The target is ribonuclease P protein component from Hyphomicrobiales.

Target sequence: MAMVSEPQDFARKLRRQATKPEDILWELVRNRRINGLKFRRQAPLLAYTVDFLCFERKLAIEIDGNQHLADRDYDAARSVEIESHGFVLIRFRNEEVLNDRDAVVAKIRAAAEAI

Starting minibinder: SILEAVENLIEQVKENKKAIAEAFAATAKVPPEEFDKSPEYQAVLAALKKDDELNKQVIEMLKKVYGPDSVKEPEYFIDEQIALMELAKKKVEQ

Co-folded model of the target and the binder:
């Protein structure tokens, strides 16, 4: 059973507005847990914000259920712009993050190994 | 003093967060074909490297204030660094 210190408890309380899938995905990628990659939450990228970003290896991750996008053209143009700068953009549904953590990690690892 | 070290680290963290935001903003105007060679891209890489260095210092300072076992698993605290250090400052002031 993991022990939790006072500073780590405080940090968790500050993150209380994060969605449950976002918290789950963060626990999977934080602290260089996947192939030594350094991910940052809610990171700026070009004119946008992405859910998780490994800038140094140009790997971005988004959870599709975090924001309801009504404009398909905007979402497609955003993806094209990010990818044109050399970034790989990985998307997960909320259900994937909630229900199949091993598959999420495997997909991120495969993307990391391809770059 | 420990209090002075905590205060200096808070200032450095705040300054570098501003530098990160400014460096990222500068990349928005860089065309894709120039991106990897651009000074704007290199500025982001440098600011992120500094952020990693500061995070290590934040973790070491938390261990000094709360004890060496207070951080069992290293965590990246980028959104929480200032709040955690302000809490540590209050503890030192006691």
């Amino acid at each position: 059973m993991a022990m939790v210190s006072e500073p780590q408890d405080f940090a968790r309380k500050l993150r209380r507005q994060a969605t449950k899938p976002e918290d789950i995905l963060w626990e999977l990628v934080r602290n260089r847990r996947i192939n030594g990659l350094k991910f940052r939450r809610q990171a700026p990228l070009l004119a946008y914000t992405v859910d998780f970003l490994c800038f140094e290896r140009k790997l971005a991750i988004e959870i599709d259920g975090n924001q309801h996008l009504a404009d398909r053209d905007y979402d497609a143009a955003r993806s094209v712009e990010i990818e044109s700068h050399g970034f790989v953009l990985i998307r997960f549904r909320n259900e994937e993050v909630l229900n199949d953590r091993d598959a999420v990690v495997a997909k991120i690892r495969a993307a990391a190994e391809a770059i | 003093s420990i209090l002075e070290a905590v205060e200096n680290l808070i200032e450095q963290v705040k300054e570098n967060k501003k530098a990160i935001a400014e460096a990222f903003a500068a990349t928005a105007k860089v065309p894709p074909e120039e991106f990897d060679k651009s000074p704007e891209y290199q500025a982001v890489l440098a600011a992120l490297k500094k952020d990693d260095e500061l995070n290590k210092q934040v973790i070491e300072m938390l261990k000094k204030v709360y004890g060496p076992d207070s951080v069992k698993e290293p965590e990246y605290f980028i959104d929480e660094q200032i709040a955690l250090m302000e809490l540590a400052k209050k503890k030192v002031e006691q």

All structures and binding effects described here are computed predictions, and none has been measured.

## Mutant 1

What happens with threonine in place of Ser70 and leucine in place of Pro74? These binder loop residues touch the target's Pro7 and Asn31, respectively.

Result: The pair is predicted to be tolerated, without gain, so the starting design remains the parent. The binder shifts and both new residues meet the target's Pro7, with contacts gained and lost apparently cancelling.

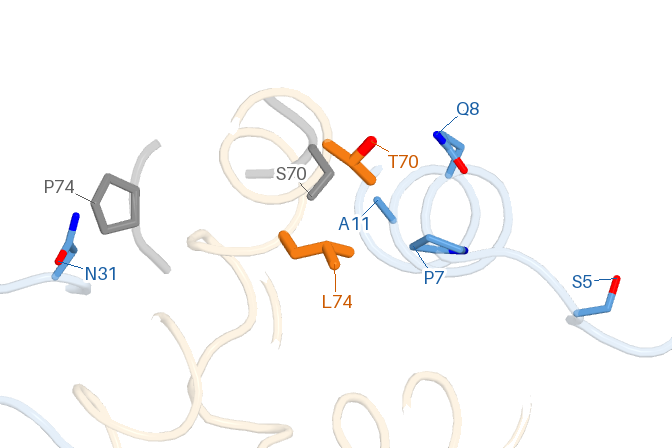
Thr70 and Leu74 with target Pro7 and Asn31; old side chains are gray, new ones orange and target residues blue. Throughout, dashed lines are the polar contacts of just the one model drawn; only those that persist from model to model count as bonds in the text.

## Mutant 2

How about isoleucine in place of Val71 and glutamate in place of Phe77? In the same loop, Val71 grazes the target's Gln8, and Phe77 has no lasting contact.

Result: This mutant is computed to be favorable and becomes the parent. Ile71 holds no steady contact, while Glu77 lies against the target's Trp26. An acid may suit this arginine-rich surface, though neither mutation is tested alone.

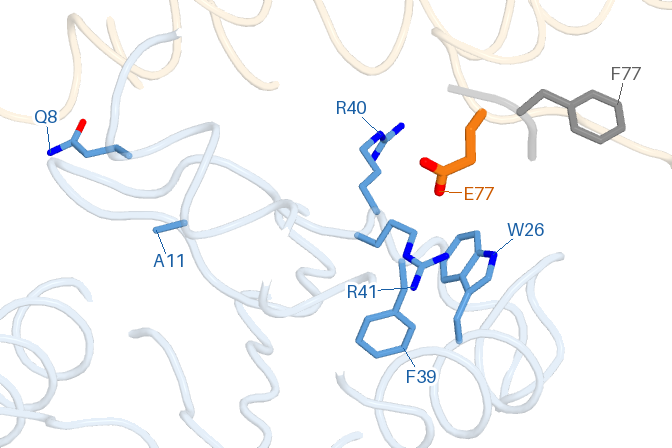
Glutamate in place of Phe77, with target Trp26, Arg40 and Arg41.

## Mutant 3

What follows from glutamate in place of Pro32 and serine in place of Glu75? Pro32, in helix 2, rests on the target's Ser84 and His85. Glu75, in the loop, touches the target's Asn31 and forms salt bridges with its Arg32 and Lys38.

Result: The mutations are predicted to be damaging. Glu32 keeps only the target's His85, and Ser75 just hydrogen-bonds to its Asn31. The lost salt bridges are a plausible cause.

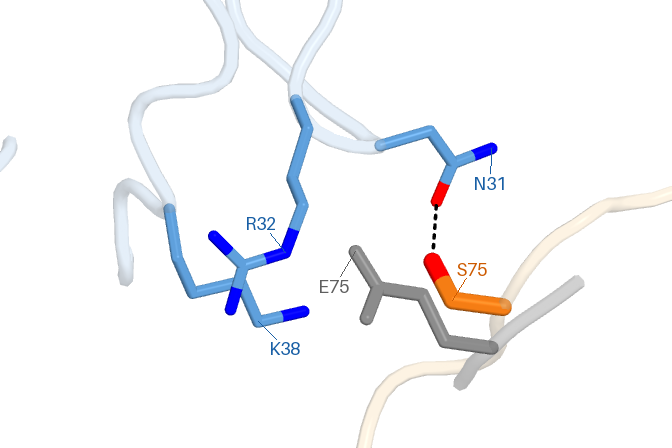
Serine in place of Glu75, with target Asn31, Arg32 and Lys38.

## Mutant 4

And with alanine in place of Pro32 and aspartate in place of Glu75, facing those same partners?

Result: The effect is computed to be neutral, and the parent stays. Both replacements preserve the old contacts, suggesting that a small side chain at 32 and an acid at 75 suffice.

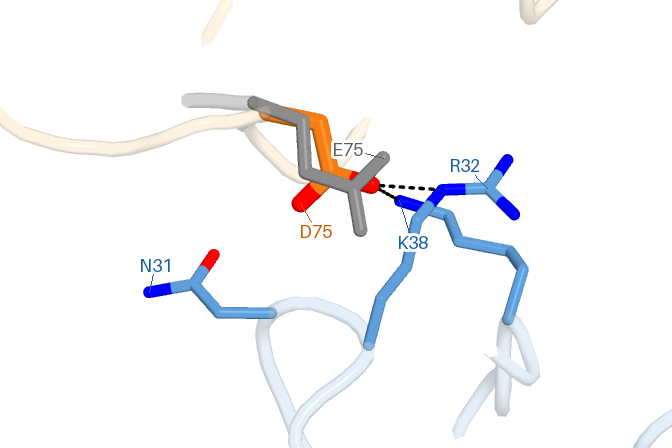
Aspartate in place of Glu75, with target Asn31, Arg32 and Lys38.

## Mutant 5

What does helix 3 make of glutamate in place of both Leu48 and Asn55? Leu48 packs against the target's Arg40 and Phe55, and Asn55 brushes its Lys38.

Result: The prediction is that both together are tolerated, with the parent retained. Glu48 pairs with the target's Arg40 and Glu55 with its Lys38, perhaps offsetting the lost packing on its Phe55.

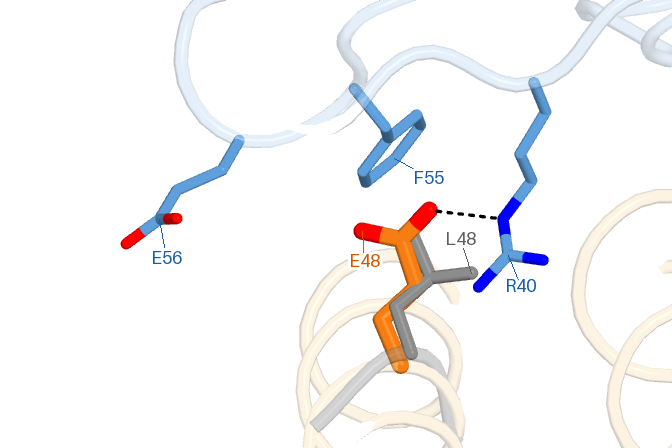
Glutamate in place of Leu48, with target Arg40, Phe55 and Glu56.

## Mutant 6

What comes of threonine in place of Glu73 and phenylalanine in place of Glu77? Glu73 has a salt bridge to the target's Arg30 and a hydrogen bond to its Asn31; Glu77 touches its Trp26.

Result: This mutant is computed to be strongly unfavorable. Both new residues turn to the target's Gln8, and Phe77 also meets its Ala11. Removing two acids probably loosens the loop's hold on the basic surface.

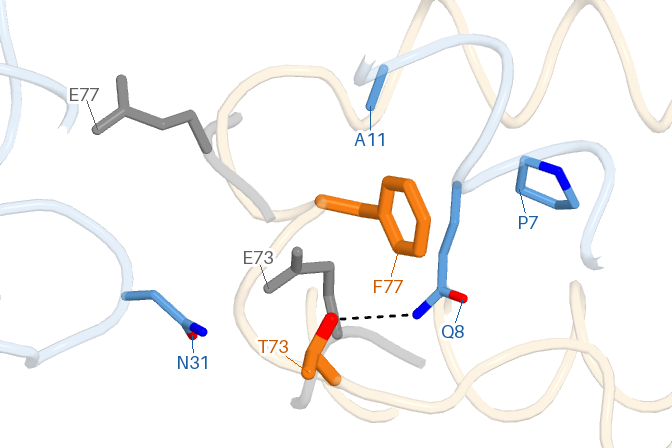
Thr73 and Phe77 with target Gln8, Ala11 and Asn31.

## Mutant 7

Does anything change with asparagine in place of Tyr41 and leucine in place of Glu73? Tyr41, in helix 3, contacts the target's Phe55 and Lys58; Glu73 engages its Arg30 and Asn31.

Result: The mutations are predicted to be tolerated, leaving the parent in place. Asn41 retains the target's Phe55, and Leu73 makes only glancing contact. Binder Glu80 takes over the bridge to target Arg30, which may compensate.

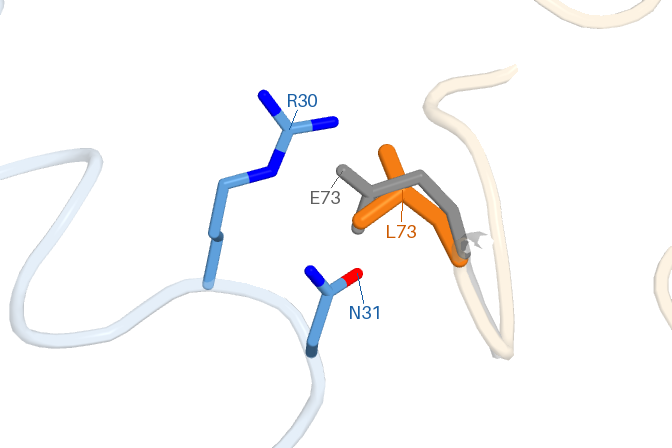
Leucine in place of Glu73, with target Arg30 and Asn31.

## Mutant 8

What about arginine in place of Phe24, with aspartate in place of Glu75? Phe24, in helix 1, sits on the target's Pro44, Leu53 and Phe55; Glu75 bridges to its Arg32 and Lys38.

Result: The combination is computed to be unfavorable. Asp75 keeps both bridges and was tolerated earlier, so suspicion falls on Arg24. It gives up most of the hydrophobic patch and brings positive charge near the target's Arg40.

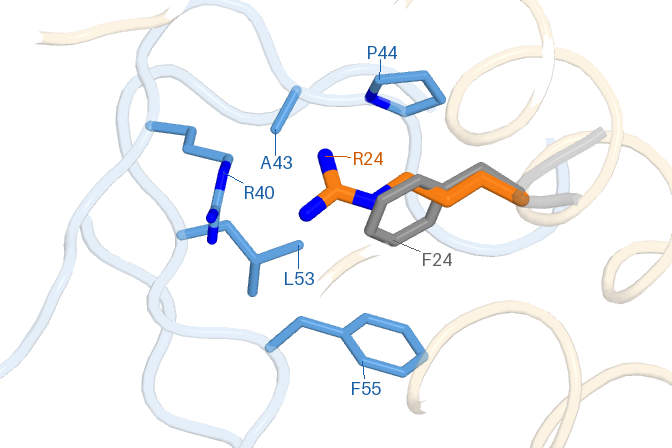
Arginine in place of Phe24, with target Arg40, Pro44, Leu53 and Phe55.

## Mutant 9

How does the binder fare with isoleucine in place of Asp36 and arginine in place of Leu45? Asp36, in helix 2, pairs with the target's Lys58. Leu45, in helix 3, touches its Phe55 and Glu56.

Result: These mutations are predicted to be damaging. Ile36 cannot form the salt bridge, and Arg45 contacts only the target's Phe55. Either the missing acid or the charge beside a hydrophobic patch could be responsible.

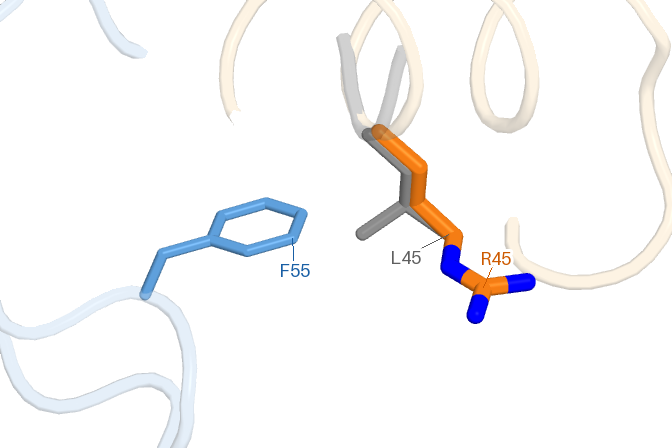
Arginine in place of Leu45, with target Phe55.

## Mutant 10

What is the effect of leucine in place of Thr27 and aspartate in place of Glu75? Thr27, in helix 1, skims the target's Leu46, while Glu75 pairs with its Arg32 and Lys38.

Result: No real change is computed, and the parent stands. Leu27 reaches the target's Phe55, but Asp75 bridges only to its Lys38, and binder residues 30, 32 and 35 each lose a contact. The added packing may merely balance these losses.

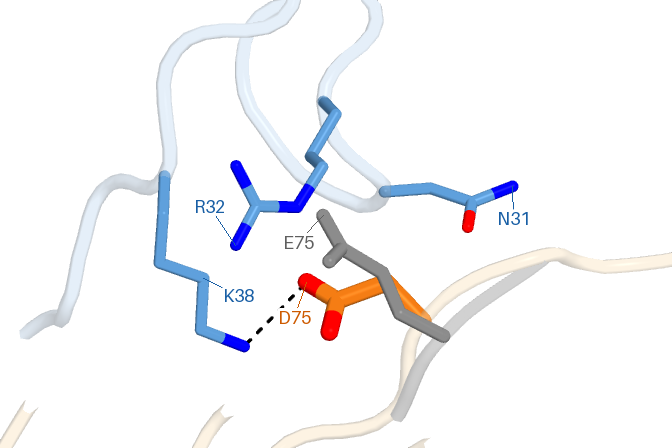
Aspartate in place of Glu75, with target Asn31, Arg32 and Lys38.

## Mutant 11

What if tyrosine stands in place of both Phe24 and Val30? Phe24 covers the target's Pro44, Leu53 and Phe55, and the backbone of loop residue Val30 hydrogen-bonds to its His85.

Result: The mutant is computed to be unfavorable. Both tyrosines keep those contacts, so the interface offers little explanation. A hydroxyl on the hydrophobic patch or extra bulk at 30 might be costly.

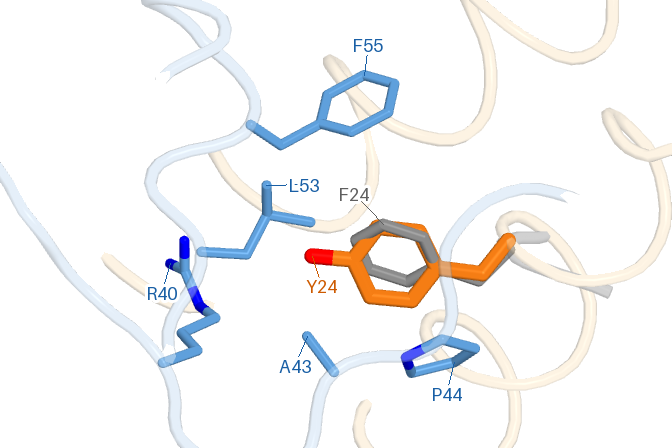
Tyrosine in place of Phe24, with target Pro44, Leu53 and Phe55.

## Mutant 12

How does helix 2 respond to asparagine in place of Pro32 and tyrosine in place of Phe35? Pro32 touches the target's Ser84 and His85; Phe35 nestles among its Leu46, Phe55, Lys58, His85 and Phe87.

Result: Together they are predicted to be damaging. Asn32 loses the target's Ser84, and Tyr35 its Phe55 and Lys58. The largely nonpolar site may accommodate a hydroxyl poorly, though Asn32 could share the blame.

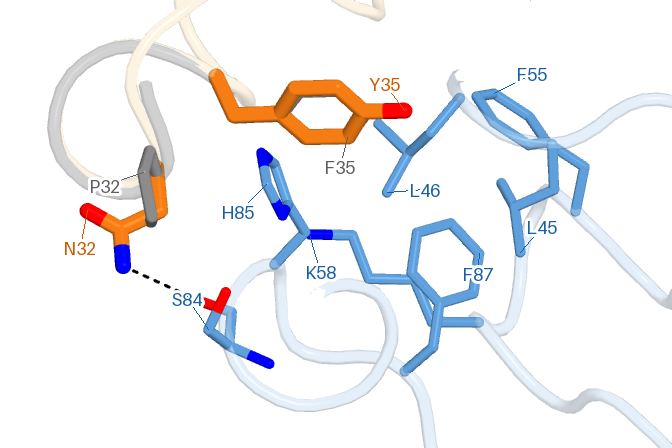
Asn32 and Tyr35 with target Phe55, Lys58, Ser84, His85 and Phe87.

## Mutant 13

Where do methionine in place of Glu73 and leucine in place of Glu75 lead? Between them, these acids engage the target's Arg30, Asn31, Arg32 and Lys38.

Result: The outcome is computed to be unfavorable. Met73 rests on the target's Asn31, and Leu75 scarcely reaches the surface. Since leucine at 73 was tolerated, losing the charge at 75 seems the likelier cause.

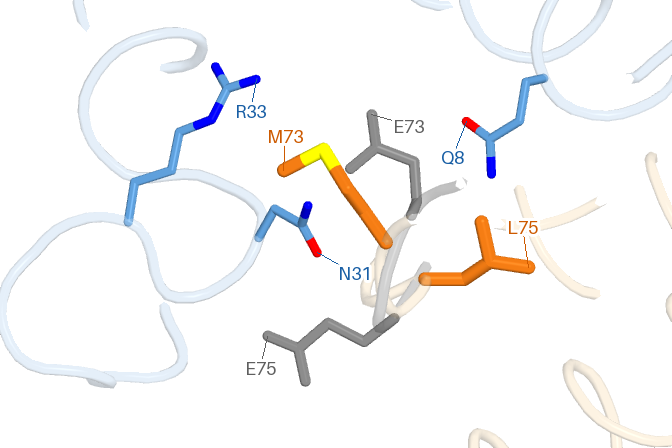
Met73 and Leu75 with target Gln8 and Asn31.

## Mutant 14

And glutamine in place of Glu73, with valine in place of Glu77? The former contacts the target's Arg30 and Asn31, the latter its Trp26.

Result: This pair is predicted to be severely damaging. Gln73 makes a backbone hydrogen bond with the target's Gln8, which Val77 only grazes, and two salt bridges from binder helix 3 vanish. As in mutant 6, losing both acids appears to displace the loop.

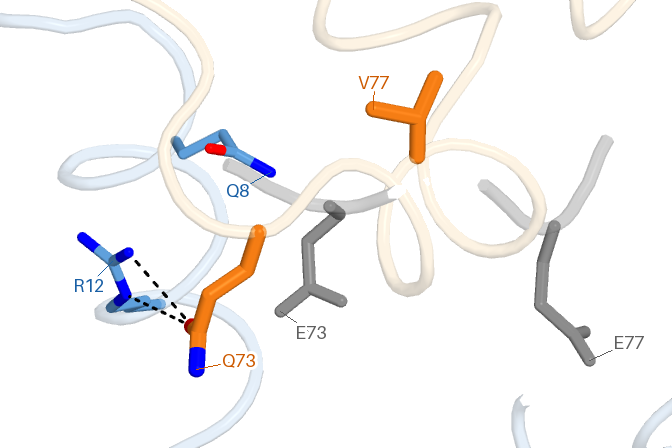
Gln73 and Val77 with target Gln8 and Arg12.

## Mutant 15

What results from valine in place of Ala28 and serine in place of Pro74? Ala28, in helix 1, meets the target's Leu46 and Ala47, and Pro74 leans on its Asn31.

Result: The mutant is predicted to be advantageous and becomes the parent. Val28 offers the same partners more nonpolar surface. Ser74 hydrogen-bonds to the target's Asn31, as does the backbone of binder Glu75, and binder Glu77 gains a salt bridge to target Arg41. Either mutation could supply the benefit.

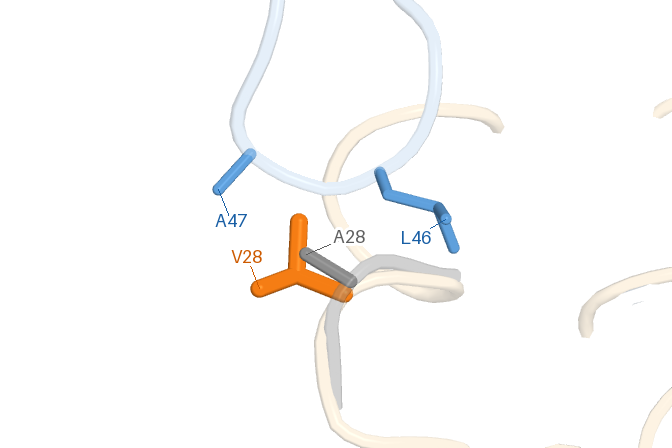
Valine in place of Ala28, with target Leu46 and Ala47.

## Mutant 16

What happens with phenylalanine in place of both Leu48 and Lys72? Leu48 now contacts the target's Arg40, Phe55 and Glu56, and Lys72, in the loop, its Gln8.

Result: The mutations are computed to be highly unfavorable. Phe48 loses the target's Glu56, Phe72 moves to its Pro7, and binder Phe35 leaves target Phe55. Crowding by the ring at 48 is possible, but these modest changes hardly explain so large a drop.

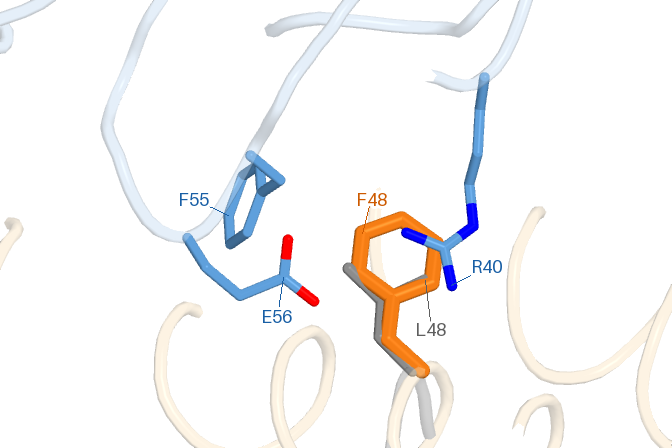
Phenylalanine in place of Leu48, with target Arg40, Phe55 and Glu56.

## Mutant 17

How about lysine in place of Tyr66 and arginine in place of Lys72? Tyr66, in helix 3, touches the target's Pro7, and Lys72 its Gln8.

Result: The pair is predicted to be tolerated, and the parent is kept. Lys66 still reaches the target's Pro7, while Arg72 only brushes its Gln8, suggesting that neither contact is demanding.

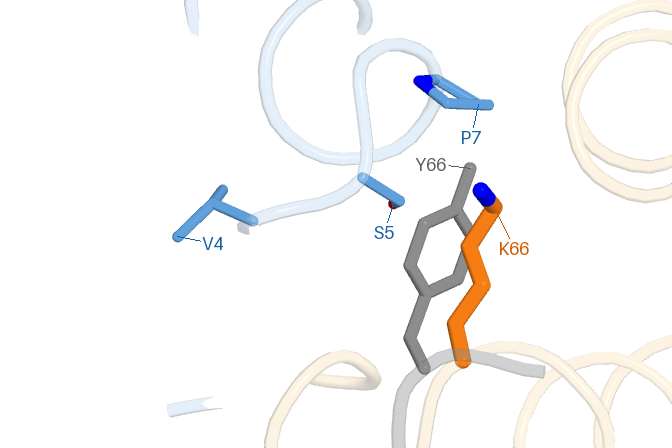
Lysine in place of Tyr66, with target Pro7.

## The design and its target

The best design is mutant 15, carrying Val28, Ile71, Ser74 and Glu77. It is predicted to be far more favorable than the start, with a confidently modelled interface.

Final sequence: SILEAVENLIEQVKENKKAIAEAFAATVKVPPEEFDKSPEYQAVLAALKKDDELNKQVIEMLKKVYGPDSIKESEYEIDEQIALMELAKKKVEQ

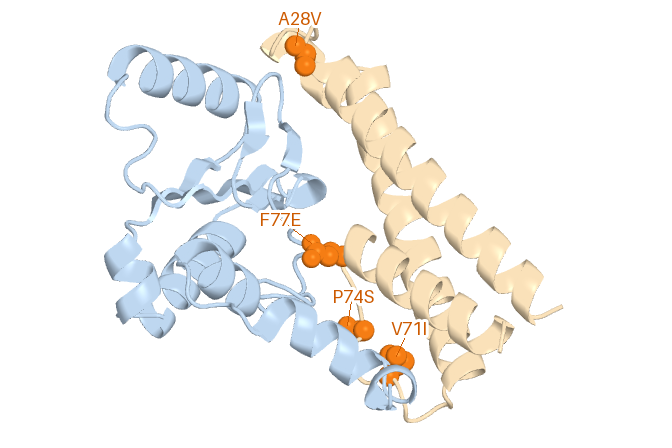
The final complex, target pale blue and binder pale orange, with mutated side chains as orange spheres.

Although every mutation came paired, the predictions favor two kinds of contact. One is nonpolar packing: binder Phe24, Phe35, Leu45 and Leu48 around the target's Phe55, with Val28 on its Leu46 and Ala47 and proline or alanine at binder position 32. The other is acid against base: binder Asp36 at target Lys58, Asp51 and Asp52 at target Arg40, glutamate or aspartate at 75 facing target Arg32 and Lys38, and Glu77 beside target Trp26 and Arg41. Serine at binder position 74 suits the target's Asn31.

The predictions argue against arginine at binder positions 24 or 45, tyrosine at 24 or 35, and an uncharged residue at 75. They weigh most heavily against phenylalanines at both 48 and 72, and against removing the acids at 73 and 77 together.